Worked problems in nanobody design against a DUF4287 domain-containing protein

The target is a DUF4287 domain-containing protein, and the binder is a nanobody of 126 residues, numbered sequentially along its chain. Every structure and every binding effect described here is computed; none has been measured.

Target sequence: MGLSPKEMETAIINNLPAKTGKSINEWFNVLLKENLASNKEMKACLKEKHQVGHFQAQTIVKMYLEQ
Starting nanobody: EVQLVESGGGLVQPGGSLRLSCAASGRTDSLSAMAWFRQAPGQEREFVAGIKLFLGRTLYADSVRGRFTNSRDNSKNTLYLQMNSLRAEDTAVYYCAADYRVPFSELRRPSAYNYWGQGTLVTVSS

The predicted pose of the binder on its target:
């Protein structure tokens, strides 16, 4: 029926440069420098400070925390 | 979108060493993880070693821990597997794998990886 969750996440990851101007590893560096303590703070930083979309921010933070 | 090419396989005596290379090309800048798997005739592919590419966390199969080492060159596009103290049971075709989304908890799973090299044969013969 549609893309699996992994397939959707992969598509989001690969489209990050076009959608946001940075690759996922570049966004990881942004989060590393911010040194934020929680999932909520990291998502808010990406969405509010960097104008990253909701699904992109969710995916970035999820993968950052799984490193 | 990523291509992987292994090299460095060959014939070696027990106790010997080999270094395998996996060169990645194409869209490499968003890869999440790379790993080595191996397959002996009649067996399923088994995990050997893997690495998460952002922070460099590594994981080894128990059977190779202390004998095999993952490393990367400065370009970050080539993964190496240094194999020391080789044994007959290390004989296999060694495959490099990669994908854009592989959580650390899934590093051992072949199904987590969509991109695979063609393999390089390692024969350890007494």
């Amino acid at each position: 029926m549609g893309l699996s969750p992994k397939e959707m996440e992969t598509a989001i990851i690969n489209n990050l440069p076009a959608k946001t101007g940075k690759s996922i590893n570049e966004w990881f560096n942004v989060l590393l420098k911010e040194n934020l303590a929680s999932n909520k703070e990291m998502k808010a930083c990406l969405k509010e400070k960097h104008q990253v979309g909701h699904f992109q921010a969710q995916t970035i933070v999820k993968m950052y925390l799984e490193q | 979108e990523v291509q992987l090419v292994e090299s460095g396989g060959g014939l070696v005596q027990p106790g010997g060493s080999l270094r395998l290379s996996c060169a990645a090309s194409g869209r490499t800048d968003s890869l999440s993880a790379m790993a080595w798997f191996r397959q002996a005739p009649g067996q399923e592919r088994e995990f050997v070693a893997g690495i998460k590419l952002f922070l460099g966390r590594t994981l080894y199969a128990d059977s190779v821990r202390g004998r095999f080492t993952n490393s990367r060159d400065n370009s970050k596009n080539t993964l190496y597997l240094q194999m020391n103290s080789l044994r007959a049971e290390d004989t296999a075709v060694y495959y490099c794998a990669a994908d854009y989304r592989v959580p650390f908890s899934e590093l051992r799973r072949p199904s987590a990886y969509n991109y695979w090299g063609q393999g390089t044969l390692v024969t350890v013969s007494s």

The starting design sits on a mostly helical face of the target. From CDR1, the backbone of Asp29 hydrogen-bonds to target Asn25. In CDR2, Lys52, Phe54 and Arg57 gather around target Gln67, and Phe54 also meets target Phe28 and Asn29. CDR3 carries the charges: Asp99 forms a salt bridge with target Lys6, and Arg101 forms salt bridges with target Glu9 and Glu66 while touching target Ile13 and Met63. Tyr100 rests against target Thr10 and Asn14. Each round compares a variant with the working design, the best so far.

Problem: What happens with glutamine in place of Ser30 in CDR1 and valine in place of Arg57 in CDR2?
Solution: The calculation strongly disfavors the pair, and the working design stands. Ser30 only grazes the target around Asn25, while the Arg57 side chain hydrogen-bonds to the backbone of target Gln67. Valine cannot make that bond, a plausible part of the loss, but the variant's modelled pose is too uncertain to read, and the two substitutions are not separated.

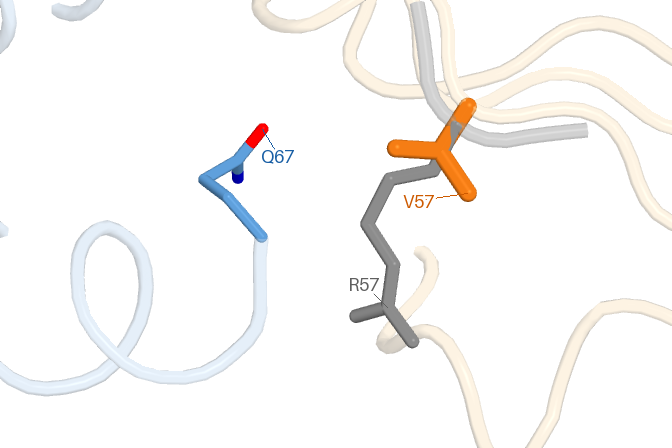
Valine in place of Arg57, laid onto the earlier design's pose beside target Gln67, with the old side chain gray, the new one orange and the target blue. Only one of the repeated predictions is pictured each time, with dashes for its possible hydrogen bonds; only those that persist from model to model count as bonds in the text.

Problem: How does the design respond to leucine in place of Lys52 in CDR2 and lysine in place of Asn114 in CDR3?
Solution: Predicted affinity is essentially unchanged, so neither substitution is carried forward. Leu52 still lies against target Gln67, as Lys52 does. Asn114 has only a glancing contact with target Lys6, and Lys114 has no lasting one, perhaps because like charges repel.

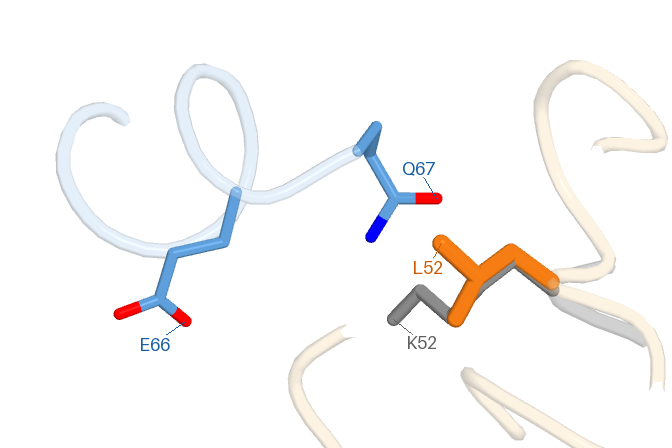
Leucine in place of Lys52, near target Glu66 and Gln67.

Problem: What does tryptophan in place of Leu53, in CDR2, do?
Solution: It is a far better predicted binder and becomes the working design. Leu53 has no lasting contact, and Trp53 merely grazes target Asn25. Elsewhere, Arg27 gains a hydrogen bond to target Asn14 and the Asp29 backbone gains one to target Ser23, while Tyr100 loses its packing on Asn14. The large aromatic side chain may help to settle CDR1 and CDR2, but its own contacts do not explain so large a gain.

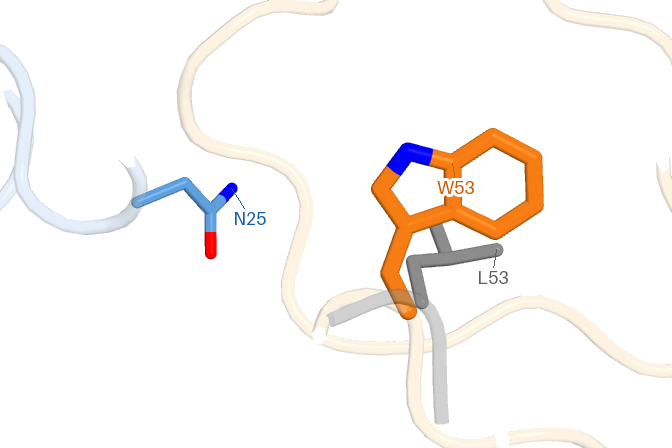
Tryptophan in place of Leu53, near target Asn25.

Problem: What follows from leucine in place of Phe54 in CDR2 and phenylalanine in place of Asn114 in CDR3?
Solution: Predicted affinity falls, and the working design is kept. Phe54 lies against target Phe28, Asn29, Leu32 and Gln67; Leu54 keeps only Phe28 and Leu32. The smaller, non-aromatic side chain probably covers less of this patch. Phe114 finds no lasting contact, and its share of the loss is unknown.

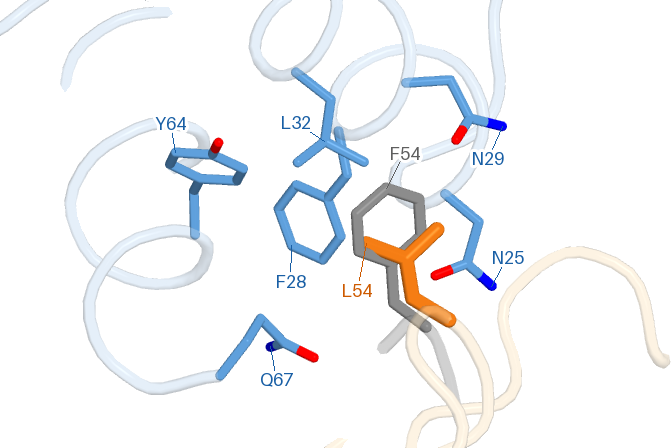
Leucine in place of Phe54, among target Asn25, Phe28, Asn29, Leu32, Tyr64 and Gln67.

Problem: Within CDR3, how do lysine in place of Pro103 and glycine in place of Ala112 fare together?
Solution: The calculation favors them, and both are carried forward. Lys103 touches target Glu66 as lightly as Pro103 does, but it brings a positive charge near a negative one, which may help. Gly112 keeps the backbone hydrogen bond to target Lys6, and the Arg101 backbone gains another to that residue. This round cannot divide the credit.

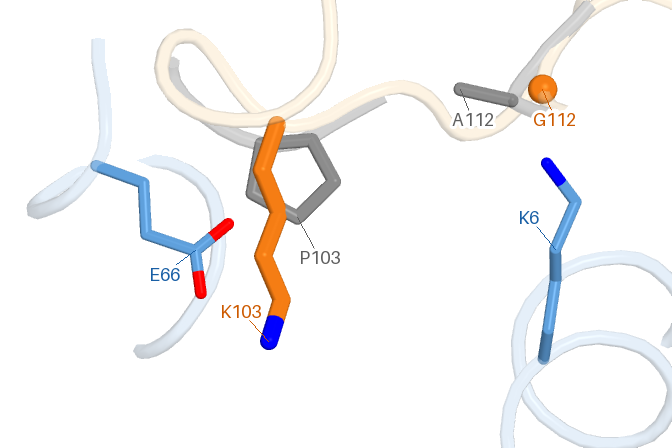
Lysine in place of Pro103 and glycine in place of Ala112, near target Lys6 and Glu66.

Problem: Can isoleucine replace both Thr28 in CDR1 and Arg101 in CDR3?
Solution: This pair is a poorer predicted binder, so the working design stays. Neither Thr28 nor Ile28 has a lasting contact. Ile101 gives up Arg101's salt bridges with target Glu9 and Glu66, yet still covers Glu9, Ile13 and Met63 and also touches Lys6 and Thr10. Lost charge pairing may contribute, but the round does not show which substitution is responsible.

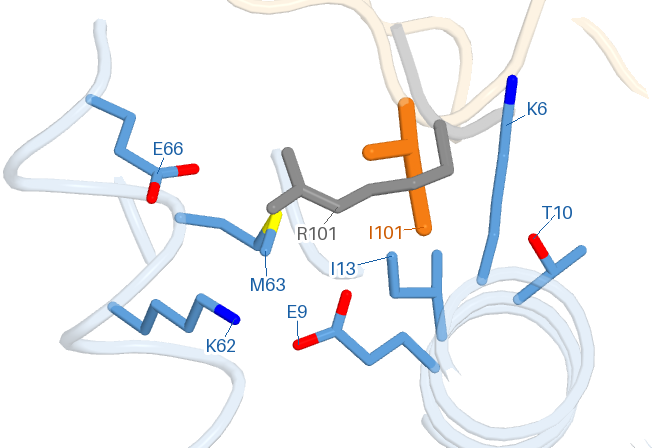
Isoleucine in place of Arg101, among target Lys6, Glu9, Thr10, Ile13, Lys62, Met63 and Glu66.

Problem: What if isoleucine in place of Arg101 is instead paired with asparagine in place of Arg27, in CDR1?
Solution: The prediction barely moves, and the working design is unchanged. Asn27 hydrogen-bonds to target Asn14, which Arg27 only skims. Ile101 again trades salt bridges for contact with target Lys6, Glu9, Ile13 and Met63. Asp29 loses its packing on target Ser23, so gains and losses may offset one another.

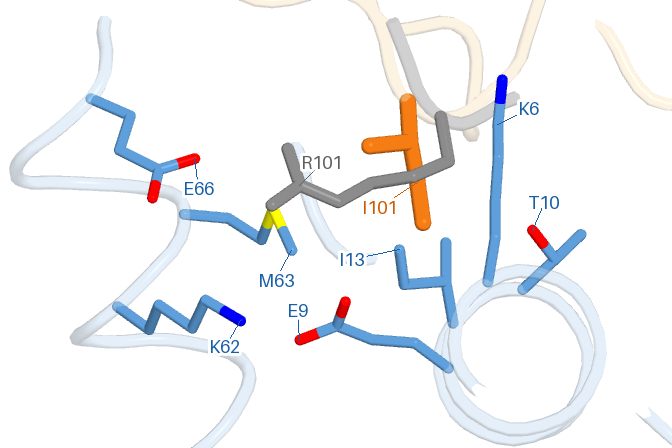
Isoleucine in place of Arg101, in the variant that also carries asparagine at position 27, near target Lys6, Glu9, Thr10, Ile13, Lys62, Met63 and Glu66.

Problem: How do glutamate in place of Asp99 and threonine in place of Arg101, neighbors in CDR3, perform?
Solution: Together they are predicted to diminish binding, and neither is kept. Glu99 preserves the salt bridge with target Lys6. Thr101 hydrogen-bonds to Lys6 but loses the salt bridges with target Glu9 and Glu66 and the contacts with Ile13 and Met63. A small polar side chain probably serves those last two poorly, though the effect of Glu99 is not isolated.

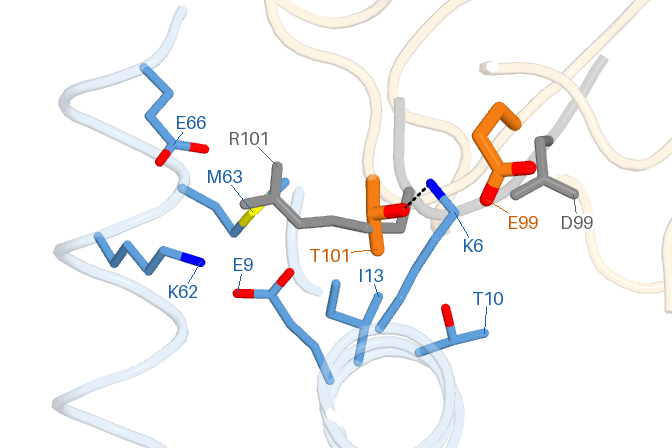
Glutamate in place of Asp99 and threonine in place of Arg101, near target Lys6, Glu9, Thr10, Ile13, Lys62, Met63 and Glu66.

Problem: What does asparagine in place of Arg27 do by itself?
Solution: Alone, it is disfavored by the calculation, and Arg27 remains. Asn27 does hydrogen-bond to target Asn14. Elsewhere, however, Asp99 loses its salt bridge with target Lys6, and Arg101 moves close to that lysine, a pairing of like charges. Those changes may outweigh the new bond.

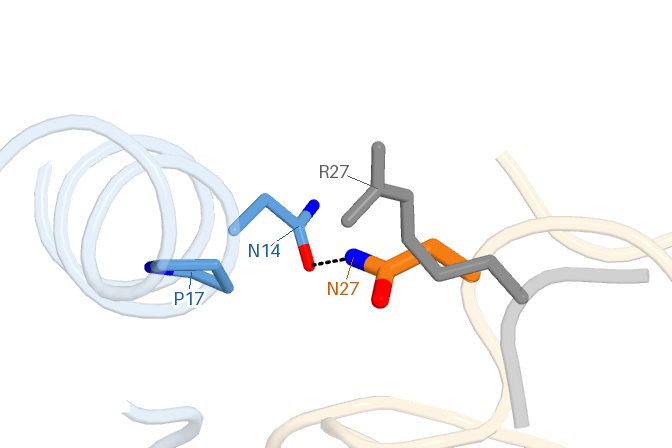
Asparagine in place of Arg27, near target Asn14 and Pro17.

Problem: What is the effect of valine in place of Leu31 in CDR1 and isoleucine in place of Arg57 in CDR2?
Solution: Predicted affinity falls steeply; the working design is retained. The Leu31 backbone hydrogen-bonds to target Asn25, and the Arg57 side chain bonds to the backbone of target Gln67. Isoleucine, like valine, cannot supply that second bond. The variant has no dependable modelled pose, so the individual effects stay unresolved.

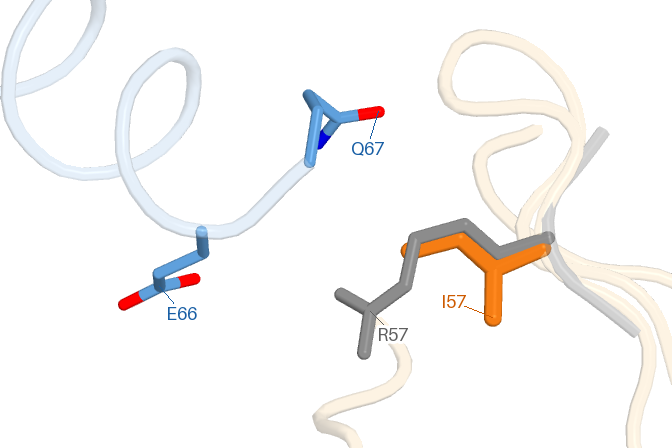
Isoleucine in place of Arg57, laid onto the earlier design's pose near target Glu66 and Gln67.

Problem: In CDR3, what do glutamine in place of Tyr100 and tyrosine in place of Gly112 do?
Solution: The result is a far poorer predicted binder, and the working design holds. Gln100 hydrogen-bonds to target Asn14 but lacks tyrosine's aromatic ring. Tyr112 loses the backbone hydrogen bond that Gly112 makes to target Lys6, and Arg101 loses its salt bridge with target Glu66. Any of these could matter; the round does not rank them.

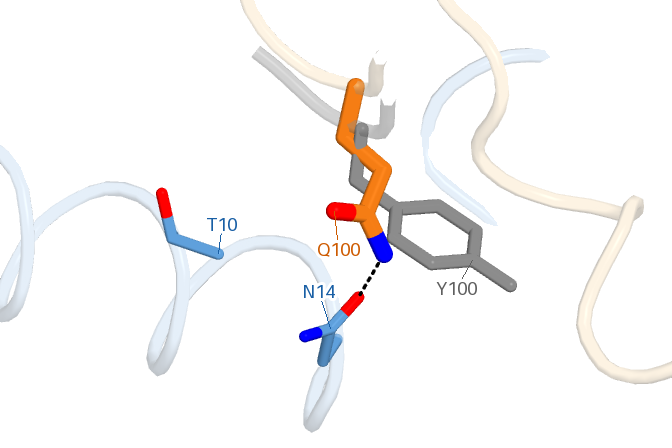
Glutamine in place of Tyr100, near target Thr10 and Asn14.

Problem: How does leucine in place of Phe54 behave alongside phenylalanine in place of Tyr100?
Solution: The calculation disfavors this pair by a wide margin, and neither is carried forward. Phe54 covers target Phe28, Asn29, Leu32 and Gln67, while Tyr100 lightly touches Thr10, Ile13 and Asn14. Phe100 keeps an aromatic ring but lacks the hydroxyl. With no reliable pose for the variant, the cause cannot be assigned.

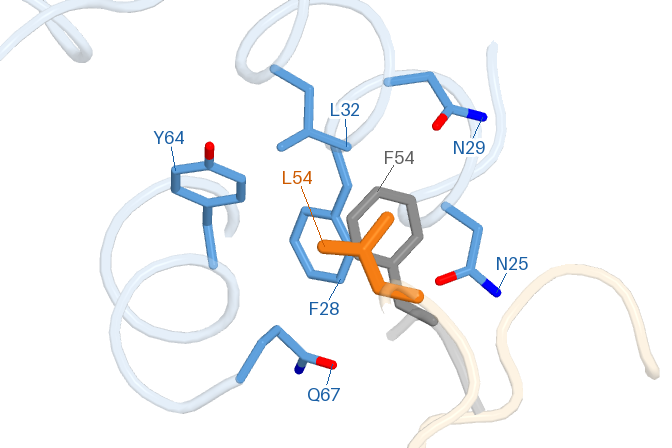
Leucine in place of Phe54, in the variant that also carries phenylalanine at position 100, near target Asn25, Phe28, Asn29, Leu32, Tyr64 and Gln67.

Problem: Can isoleucine stand in place of Leu31 while glutamine stands in place of Tyr100?
Solution: Binding is predicted to diminish greatly, so both original residues stay. They join the Leu31 backbone to target Asn25 and set Tyr100 against Thr10, Ile13 and Asn14. The model does not place the variant with confidence, leaving the contacts unable to explain the drop.

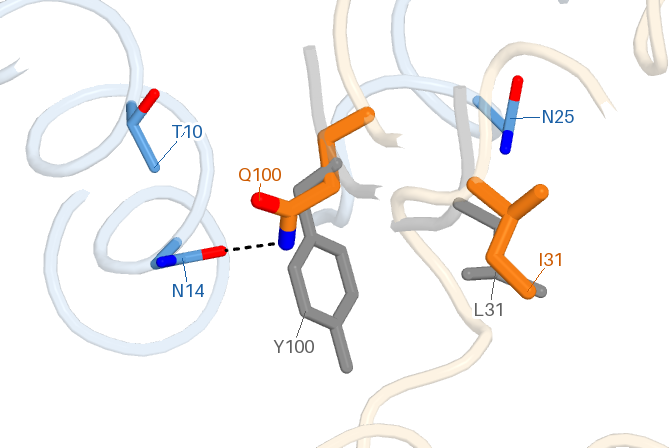
Glutamine in place of Tyr100 and isoleucine in place of Leu31, near target Thr10, Asn14 and Asn25.

Problem: What happens with threonine in place of Ser30 in CDR1 and glutamine in place of Lys52 in CDR2?
Solution: Predicted affinity is far lower, and the working design is unchanged. Ser30 grazes target Ile13, Ser23, Ile24 and Asn25, and Lys52 skims Gln67. These light contacts do not account for the size of the fall, and the variant's placement is too doubtful to help.

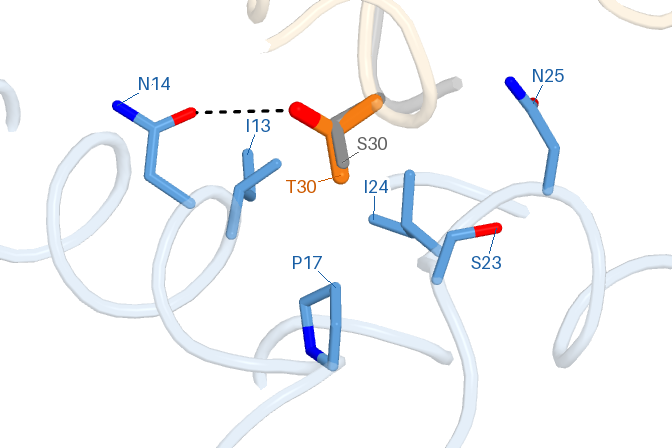
Threonine in place of Ser30, near target Ile13, Asn14, Pro17, Ser23, Ile24 and Asn25.

Problem: What does serine in place of Lys103, in CDR3, do alone?
Solution: It is a poorer predicted binder, and Lys103 stays. Ser103 loses the light contact with target Glu66, even as Lys52 gains a hydrogen bond to that residue's backbone and Glu106 gains a salt bridge with target Lys6. Losing a positive charge near Glu66 is a likely reason.

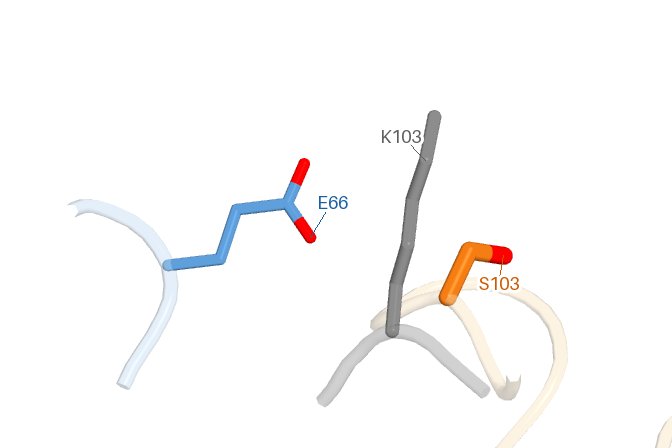
Serine in place of Lys103, near target Glu66.

Problem: How do glycine in place of Leu55 in CDR2 and isoleucine in place of Arg101 in CDR3 work together?
Solution: Predicted affinity rises, and both enter the working design. Gly55 gives up Leu55's contact with target Gln67, but Lys52 gains a hydrogen bond there. Ile101 loses the salt bridges yet covers target Lys6, Glu9, Ile13 and Met63, and Lys103 now packs on Glu66. Nonpolar contact with Ile13 and Met63 may compensate for lost charge pairing; the credit remains shared.

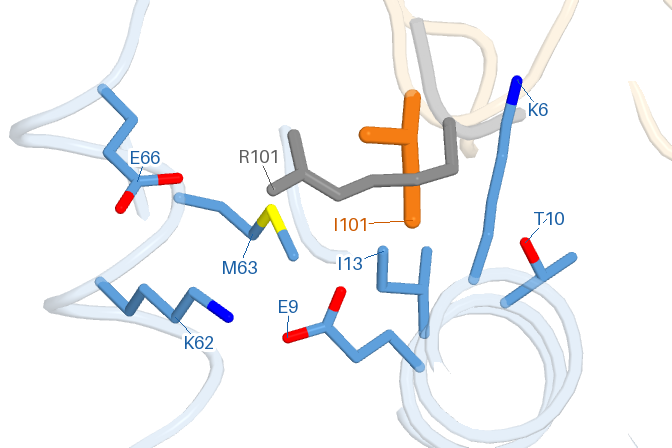
Isoleucine in place of Arg101, in the variant that also carries glycine at position 55, near target Lys6, Glu9, Thr10, Ile13, Lys62, Met63 and Glu66.

Problem: What if isoleucine takes the place of Leu31 and arginine the place of Ile101?
Solution: The pair is strongly disfavored by the calculation, and the working design stands. Ile31 keeps the backbone hydrogen bond to target Asn25. Arg101 regains a salt bridge with target Glu9 but sits near Lys6, whose links to Asp99 and the Gly112 backbone disappear. Repulsion between like charges may contribute.

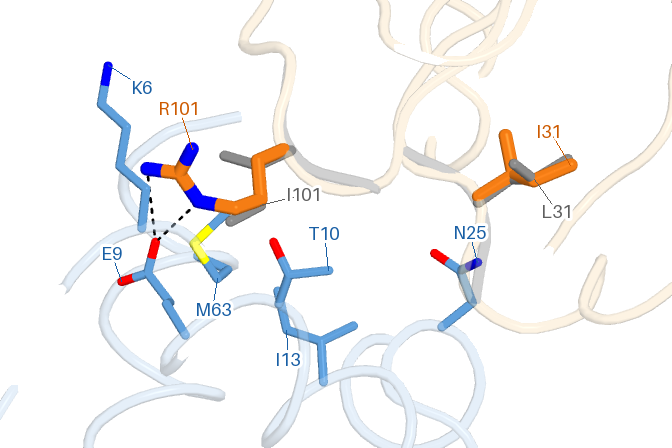
Arginine in place of Ile101 and isoleucine in place of Leu31, near target Lys6, Glu9, Thr10, Ile13, Asn25 and Met63.

Problem: How do glutamate in place of Asp29 in CDR1 and glutamine in place of Tyr100 in CDR3 fare?
Solution: Predicted affinity is lower, and neither is adopted. Glu29 keeps its backbone hydrogen bond to target Asn25 but loses the one to Ser23. Gln100 touches Thr10 and Ile13 and hydrogen-bonds to Asn14, without tyrosine's ring. Either change could contribute.

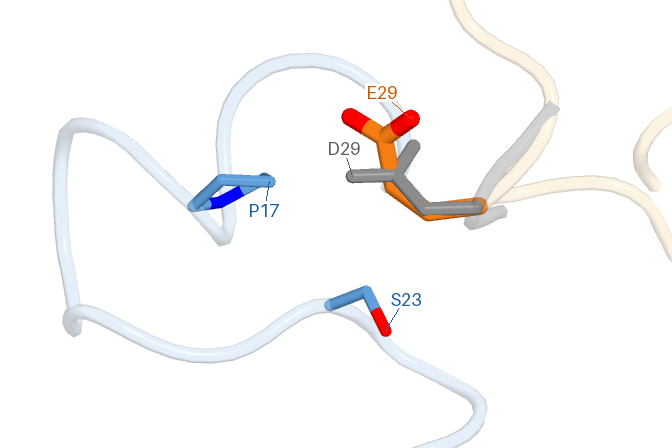
Glutamate in place of Asp29, near target Pro17 and Ser23.

The best design overall carries Trp53, Gly55, Ile101, Lys103 and Gly112, and is a far better predicted binder than the start.

Final nanobody: EVQLVESGGGLVQPGGSLRLSCAASGRTDSLSAMAWFRQAPGQEREFVAGIKWFGGRTLYADSVRGRFTNSRDNSKNTLYLQMNSLRAEDTAVYYCAADYIVKFSELRRPSGYNYWGQGTLVTVSS

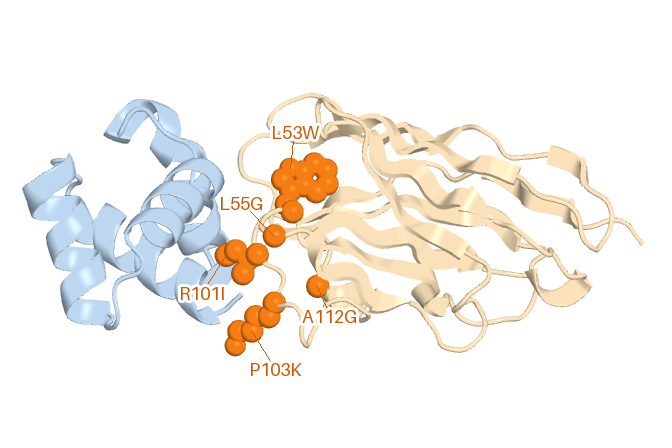
The whole final complex, with the target pale blue, the binder pale orange and the side chains that differ from the start shown as orange spheres.

What does this target want from a binder? In CDR1, the predictions favor keeping Arg27, whose replacement by asparagine alone is disfavored, and Asp29 and Leu31, whose backbones reach target Ser23 and Asn25. Changes at Ser30, Asp29 and Leu31 all accompany losses, but always alongside another substitution.

In CDR2, a large aromatic residue at position 53 has the clearest support, though its contacts explain little of the gain. Phe54 suits the patch around target Phe28 and Leu32; both leucine variants do worse, each with a partner. Arg57 is best left alone, since both nonpolar replacements accompany steep losses. Lys52 tolerates leucine in one pair, while glutamine appears only in a poor one.

In CDR3, an acidic residue at 99 can pair with target Lys6, and tyrosine at 100 is the safest choice, as neither glutamine nor phenylalanine appears in a favored variant. Position 101 depends on its surroundings: isoleucine is disfavored, neutral or favored according to its partner, so its benefit is conditional. Lysine at 103 has direct support near target Glu66. Glycine at 112 keeps a backbone bond to Lys6, and bulky tyrosine there is best avoided, though that effect is not isolated.